The target is a DUF1064 domain-containing protein from Erythrobacteraceae.

Target sequence: MKRYFARKTLCVHGHTHASSREASRCADLHLRERLGEITNLQVEPQFWFQIDGQPIKHLNGRRVGYKPDFTYTELPSQQDVAEDVKAKNGHMERDVPLRMAIFRHLFPHIELRVVK

Starting nanobody, numbered sequentially like the target rather than by an antibody scheme: QVQLQESGGGLVQAGGSLRLSCAASERFSSLLSVGWFRQAPGREREFLAQIDLSSGRAYYAESVKDRTTISRDNAKNTVYLEMNNLNADDTGIYFCAARLKYRGANGMPPRYWGQGTQVTVSS

The two are predicted to dock like this:
């Protein structure tokens, strides 16, 4: 299956997002950062899965991982958060819930949130 | 990897001031933020202040914001914490911590911590 890289719509802050919902959330998160409610905002950071320091790989050798739409740190709590923005119809690719479950297990210090 | 070195701790009189330094091994262009925390004996590590290195914006814990300043010197790759009107409750080990920008590594690298510097406030 061909991997898709979204060189989509630039948001008002210069990021490229796969959908208008993600662009809208990016604007919301930047406002929260401006207000001092969050810090360390990152767009589409990649996480790779490991067990005992060994990468988990597909049969073709590619690494298995998860890419939330955003990560940031809430203030004053210092809680690290990963967000994934739902599609407008609430649809989620079949393997996404599995990757989210693995992510929550491997990165228990990061709170994973599904927005909308 | 980021290596952080705190300095400027020691014995301080009550009512006095401290100025701590945190020297980073990475250029500030590679960092998202640097913050300061402290840990008193028998207590959990407590957030004090953080500076966003791209914007220069500072964030402070409510309990210390009226007497605390965080700042940076890009040329020296160093972040400073100044705190005034010290009292005995300010005694503890002070740590700086940094976050790297995402650079194709795991998406939120763990915070990198310095070794800490002891601050002791005497009456």
């Amino acid at each position: 299956m061909k991997r898709y890289f979204a060189r989509k719509t630039l948001c008002v802050h210069g990021h490229t997002h796969a959908s208008s919902r993600e662009a809208s959330r990016c604007a919301d998160l930047h406002l929260r950062e401006r207000l001092g409610e969050i810090t360390n905002l990152q767009v589409e950071p990649q996480f790779w899965f490991q067990i005992d320091g060994q990468p988990i790989k597909h049969l073709n050798g590619r690494r298995v991982g998860y890419k939330p739409d955003f990560t940031y740190t809430e203030l004053p709590s210092q809680q690290d958060v990963a967000e994934d923005v739902k599609a407008k119809n609430g649809h989620m690719e079949r393997d996404v819930p599995l990757r989210m479950a693995i992510f929550r297990h491997l990165f228990p210090h990061i709170e994973l949130r599904v927005v909308k | 990897q980021v290596q952080l070195q705190e300095s400027g701790g020691g014995l301080v009189q009550a009512g006095g001031s401290l100025r701590l330094s945190c020297a980073a091994s990475e250029r500030f262009s590679s960092l998202l933020s640097v913050g300061w925390f402290r840990q008193a004996p028998g207590r959990e590590r407590e957030f004090l202040a953080q500076i966003d290195l791209s914007s220069g914006r500072a964030y402070y814990a409510e309990s210390v914001k009226d007497r605390t300043t965080i700042s940076r010197d890009n040329a020296k790759n160093t972040v400073y914490l100044e705190m005034n009107n010290l009292n005995a409750d300010d005694t503890g080990i002070y740590f700086c911590a940094a976050r790297l920008k995402y650079r194709g590594a795991n998406g939120m690298p763990p915070r990198y911590w310095g070794q800490g510097t002891q601050v002791t406030v005497s009456s």

All structures here are computed, so every effect on binding is a prediction rather than a measurement.

The first step, L32R+R57L+R99I+N106L, is disfavored by the calculation. In the starting nanobody, L32 rests against the target's N40, R57 hydrogen-bonds to the backbone of the target's helix at E33 and R34, and R99 forms a salt bridge with the target's D80. The binder's N106 only grazes the surface. The variant cannot be placed reliably, so its contacts are unknown. Trading two engaged arginines for hydrocarbon is a plausible cost, though no single edit can be blamed. The starting design remains the running best.

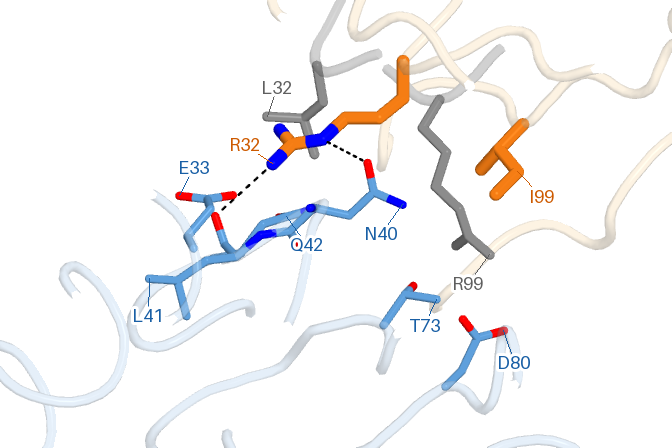
L32R and R99I near the target's N40 and D80, with old side chains in gray, new ones in orange and target residues in blue. Each close-up shows one of several predicted models, with close polar atoms joined by dashes; the text follows the consensus of the predictions, so the two can differ.

Next comes A105Y in CDR3, which is predicted to be advantageous and becomes the running best. The alanine hardly reaches the target's Q46, whereas the tyrosine lies against the target's F107. An aromatic ring offers a broad face to a phenylalanine, which probably explains the gain. Elsewhere, the binder's M108 picks up the target's Y72, while its Y102 loses a hydrogen bond to the backbone of the target's Q46.

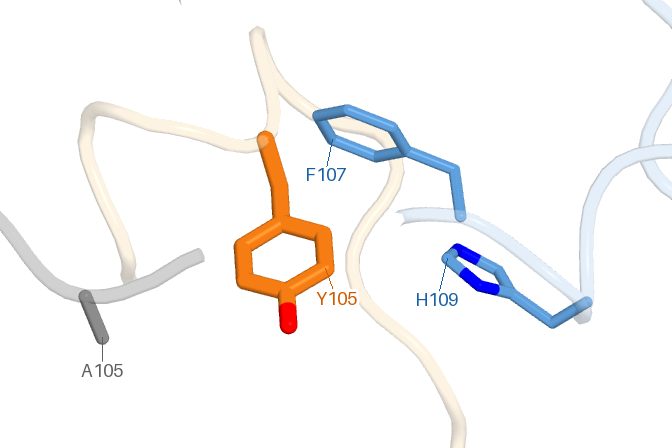
A105Y beside the target's F107 and H109, with the old binder laid onto the new pose.

The calculation disfavors Y105L+G107A, also in CDR3. The new alanine finds the target's P45 and F47, where glycine has no lasting contact, but leucine only brushes the F107 that tyrosine leans on. Losing that aromatic contact may outweigh what the methyl group adds, although the two edits are not separated. Y105 stays.

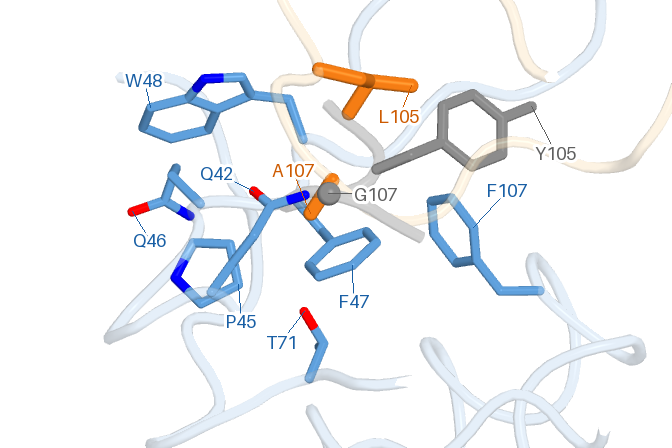
Y105L and G107A with the target's P45, F47 and F107, the old binder laid onto the new pose.

N106I is predicted to be damaging and is dropped. The asparagine skims the target's Q46 and F47, and isoleucine instead settles against the target's F107. That looks like a sensible hydrophobic match, but the binder's Y105 loses its own contact with the same ring. The edit seems to exchange one partner of F107 for another without adding support.

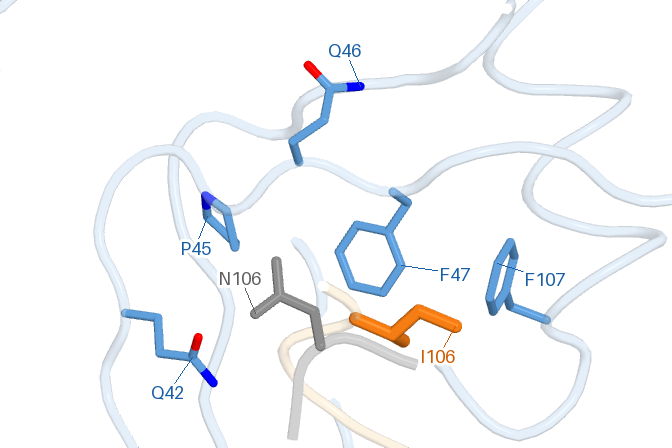
N106I near the target's Q46, F47 and F107.

With G104S+P110H, the calculation again favors the running best. Serine, like the glycine before it, makes only glancing contact around the target's W48, and histidine just reaches the target's H109, where proline has no steady partner. Meanwhile the binder's Y105 comes away from the target's F107. Glycine and proline both have unusual backbone preferences, so replacing them may reshape CDR3.

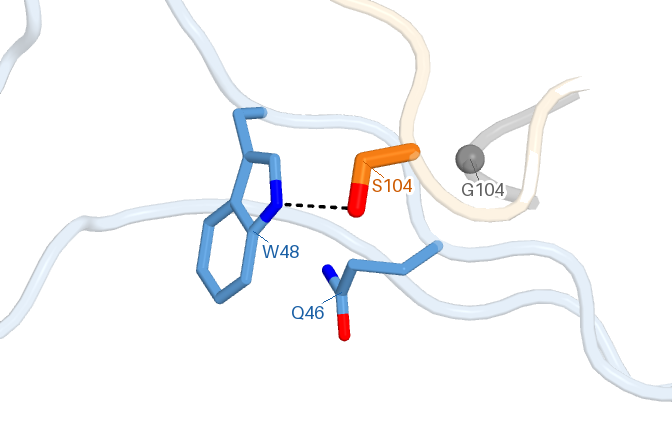
G104S near the target's Q46 and W48, with the old binder laid onto the new pose.

The step Y102M+G107P is favored, and both edits join the running best. The binder's position 102 has no stable contact before or after. At 107, an unengaged glycine gives way to a proline that nestles against the target's P45, Q46 and F47, with a backbone hydrogen bond to its Q42. The binder's framework residue F47 also gains the target's P76. Proline supplies a compact nonpolar surface and restricts the loop, making it the likelier contributor, though it is not tested alone.

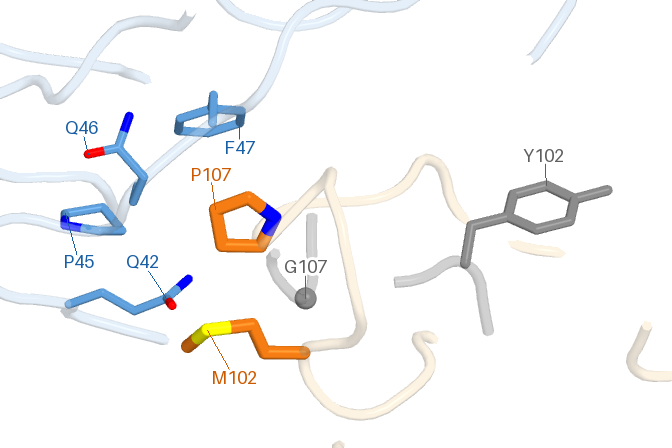
G107P and Y102M with the target's Q42, P45, Q46 and F47.

Y105F+M108W+P109H+P110S is predicted to be severely damaging, and no trustworthy complex emerges. These edits rewrite a busy part of CDR3. In the running best, Y105 now pairs its backbone with the target's W48 and touches its Q50 and F107. The binder's M108 fits among the target's F47, T71, Y72, D80 and I110, while P109 and P110 lie by the target's H109. A rigid tryptophan may not fit where flexible methionine does, and removing both prolines may loosen the loop. None of the edits is kept.

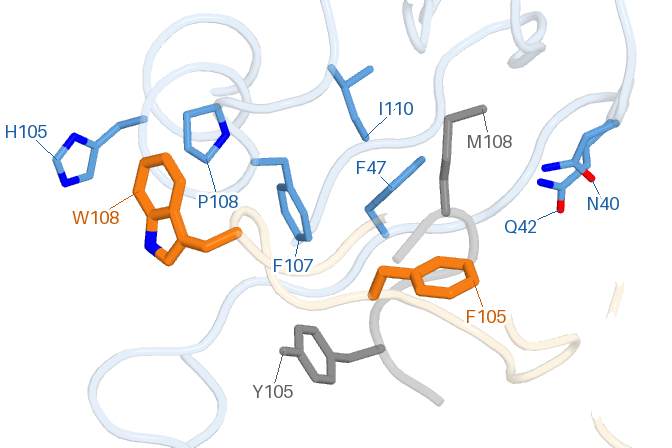
M108W and Y105F near the target's F47, F107 and I110, with the variant laid onto the earlier design's pose.

In CDR2, Y59I is disfavored. The tyrosine spans the target's G36, T39 and L75, and the shorter, branched isoleucine retains only T39. Other binder residues lose out too: L32 leaves the target's N40, F47 leaves its P76, and R57 loses a hydrogen bond to the backbone of its E33. The ring's reach appears to help seat this side of the nanobody, and Y59 is retained.

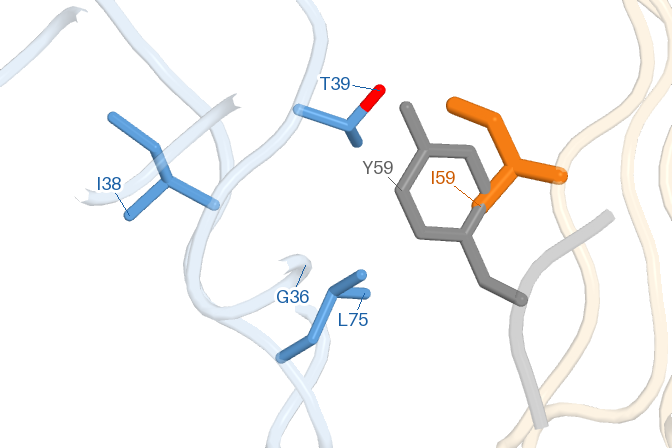
Y59I with the target's G36, T39 and L75.

The prediction for R99H+P107G is that it is damaging. In CDR3, histidine hydrogen-bonds to the target's N40, T73 and D80, but arginine's salt bridge to D80 is gone. Glycine gives up proline's fit against the target's P45, Q46 and F47 and bonds to the backbone of its W48 instead. The whole pose shifts, with gains around the target's T39, N40 and Q42 and losses at its G36, Q50 and P76. The new hydrogen bonds apparently do not make up for what is lost, so R99 and P107 stay.

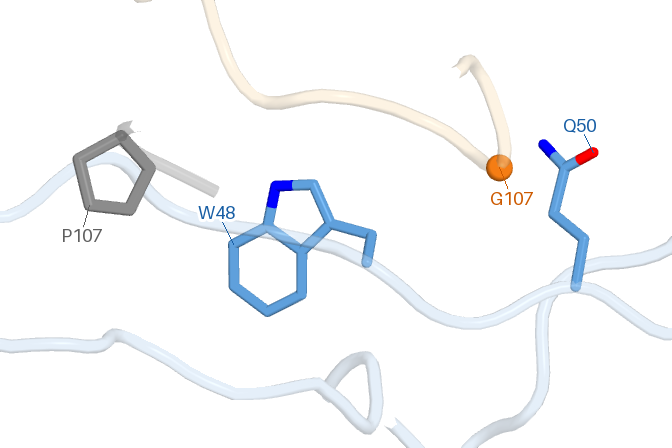
P107G near the target's W48 and Q50, with the old binder laid onto the new pose.

S33E+L53F+A58L+N106T is favored by the calculation, and all four edits are carried forward. In CDR1, glutamate hydrogen-bonds to the target's N40, which the serine no longer reaches steadily. In CDR3, threonine keeps asparagine's contact with the target's F107 and adds its F47, perhaps helped by a methyl group on a small side chain. The CDR2 positions 53 and 58 make no lasting contact in either form.

The surrounding polar network also changes. The binder's Q50 bonds to the target's N40, and its R57 and Y59 gain a salt bridge and a hydrogen bond, respectively, with the target's E33. Some contacts lapse, including that of the binder's L32 with N40 and that of R57 with the backbone of the target's R34. The credit belongs to the set as a whole.

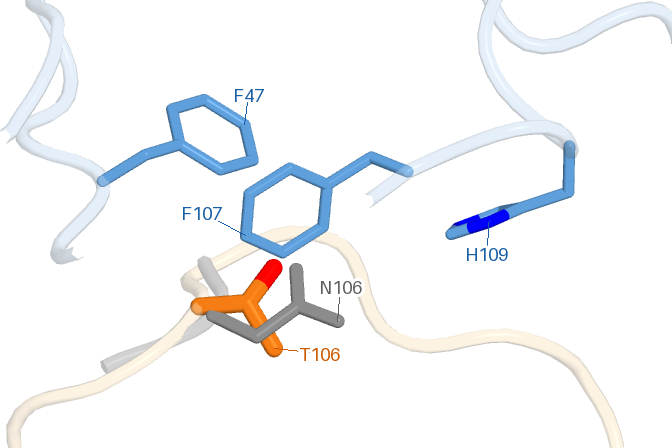
N106T with the target's F47, F107 and H109.

The calculation strongly disfavors E33N+R57H+T106S+P109F. The binder's new N33 still bonds to the target's N40, serine keeps threonine's aromatic neighbors, and phenylalanine merely skims the target's Q42. The clearest loss is at 57, where the shorter, mostly neutral histidine gives up arginine's salt bridge and backbone bond to the target's E33. The binder's Q50 and Y59 also lose their bonds to N40, despite some added nonpolar contact nearby. With P109 replaced as well, the cause stays uncertain, and the set is dropped.

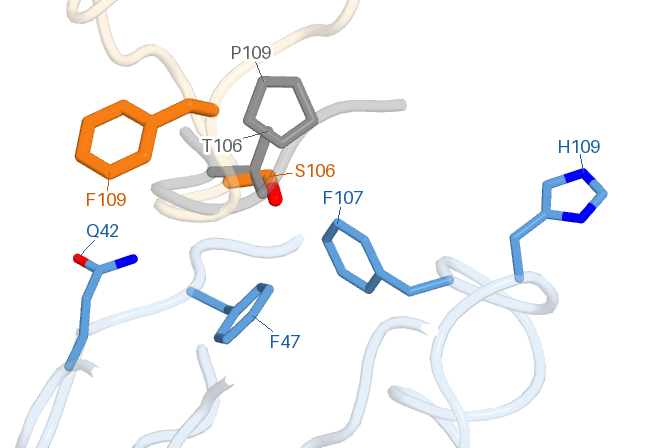
T106S and P109F near the target's Q42, F47, F107 and H109.

E33R+Y59F+G104M+P109R is predicted to be very damaging, with no dependable pose to inspect. It reverses the charge of the binder residue that bonds to the target's N40 and removes the Y59 hydroxyl, the likely donor to the target's E33. It also replaces G104, whose backbone bonds to the target's R63, and the lightly touching P109. Any of these could contribute, and the running best is unchanged.

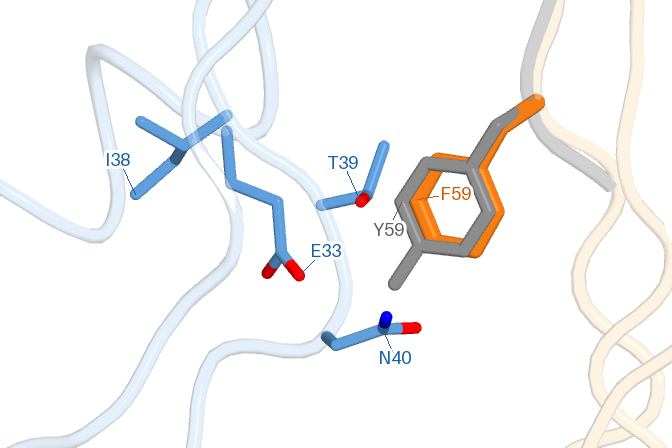
Y59F near the target's E33, T39 and N40, with the variant laid onto the earlier design's pose.

On its own, P109D is heavily disfavored. Proline and aspartate both only graze the target's H109, so the local contacts do not explain it. The visible changes are farther off: the binder's Q50 loses its bond to the target's N40, and R57 and Y59 lose their salt bridge and hydrogen bond to the target's E33, finding other partners nearby. This suggests that P109 shapes CDR3 in a way that sets how the whole nanobody sits.

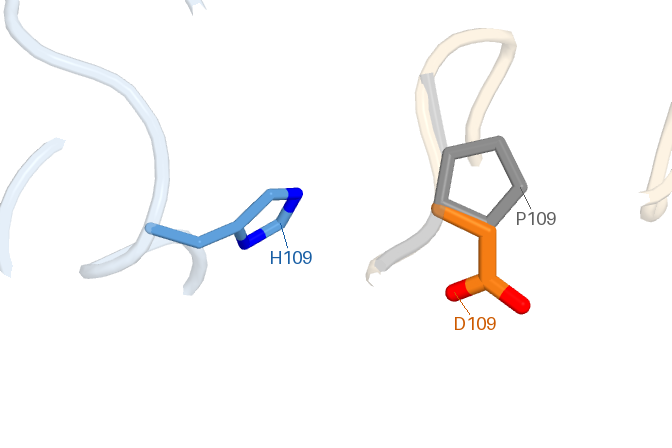
P109D beside the target's H109.

P109Y is likewise predicted to be severely damaging. Tyrosine makes no more of the target's H109 than proline does. The binder's Q50 and Y59 lose hydrogen bonds to the target's N40, and Y105 trades its backbone pairing with the target's W48 for simple contact. When a small acid and a large aromatic fare equally poorly, the missing proline is the simplest explanation. P109 stays.

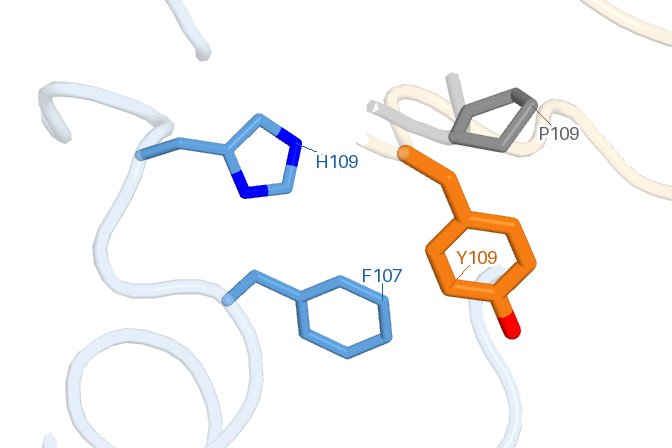
P109Y near the target's F107 and H109.

The edit Y105V is predicted to be tolerated, scoring about level with the running best, which keeps its tyrosine. Valine loses the contact with the target's Q50 but preserves the backbone pairing with its W48. By now Y105 no longer rests on the target's F107, which the binder's T106 covers. The ring that helped in the earlier loop therefore seems dispensable in this one, where the position works mainly through its backbone.

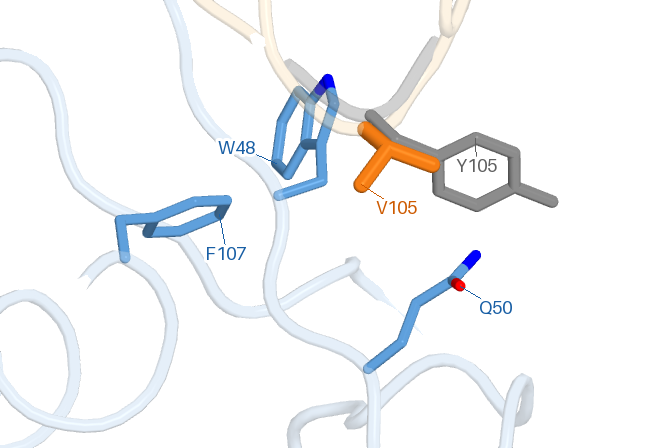
Y105V with the target's W48, Q50 and F107.

For G104E+M108L, the calculation favors the running best. Glutamate might seem a natural partner for the target's R63, yet it barely reaches that residue, and glycine's backbone bond to it disappears. Leucine retains the target's F47, D80 and I110 and the backbone bond to H109, but falls short of T71 and Y72. Methionine's longer, unbranched chain probably fills this site better, though either edit could carry the cost.

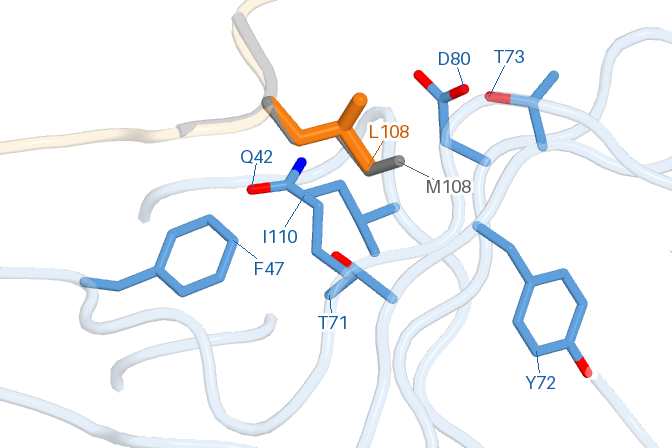
M108L among the target's F47, T71, Y72, D80 and I110.

Y105R+T106K+P107V+P109A is strongly disfavored, and the model cannot settle on a convincing complex. The edits put two long, positively charged side chains into the stretch of CDR3 that meets the target's F47, W48 and F107, a largely aromatic surface. They also remove P107, with its close fit, and P109, whose loss alone is costly in both single substitutions. The set is discarded.

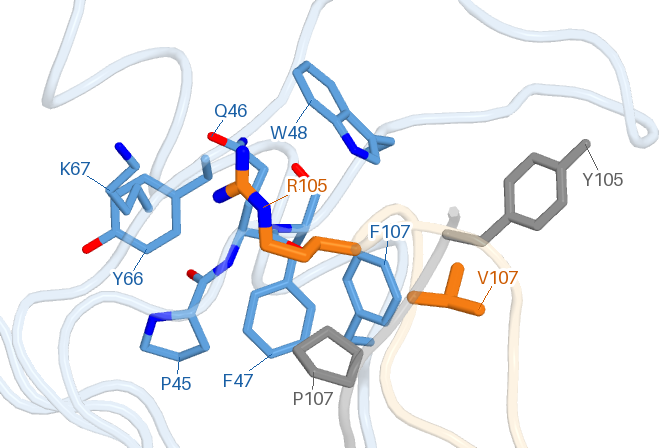
Y105R and P107V near the target's P45, F47, W48 and F107, with the variant laid onto the earlier design's pose.

The best design overall carries S33E+L53F+A58L+Y102M+A105Y+N106T+G107P. The calculation favors it over the start by a wide margin and models its interface with confidence.

Final sequence: QVQLQESGGGLVQAGGSLRLSCAASERFSSLLEVGWFRQAPGREREFLAQIDFSSGRLYYAESVKDRTTISRDNAKNTVYLEMNNLNADDTGIYFCAARLKMRGYTPMPPRYWGQGTQVTVSS

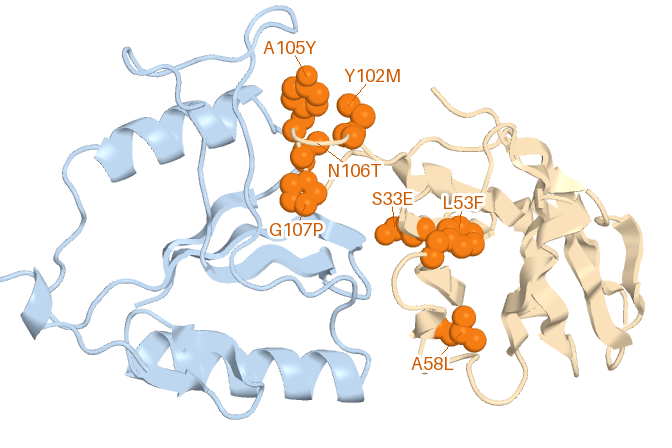
The final complex, with the target in pale blue, the binder in pale orange and side chains that differ from the start as orange spheres.

For this target, the predictions favor a well-shaped CDR3 laid across the surface around the target's F47 and F107. That means a small threonine at binder position 106, a proline at 107 against the target's P45 to F47, and a long, flexible methionine at 108 reaching its T71, Y72 and I110. The binder's G104 and position 105 contribute backbone bonds to the target's R63 and W48, and 105 accepts tyrosine or valine once the rest of the loop is in place.

Beside that patch, the predictions favor polar partners: binder R99 for the target's D80, binder E33 and Q50 for its N40, and binder R57 and Y59 for its E33. The framework phenylalanines F37 and F47 add support at the target's Q78. The clearest thing to avoid is replacing the binder's P109, however little it touches. Shortening Y59 or putting isoleucine at 106 is also disfavored, and combined edits argue more tentatively against removing R57 or R99, or replacing G104, P107 or M108.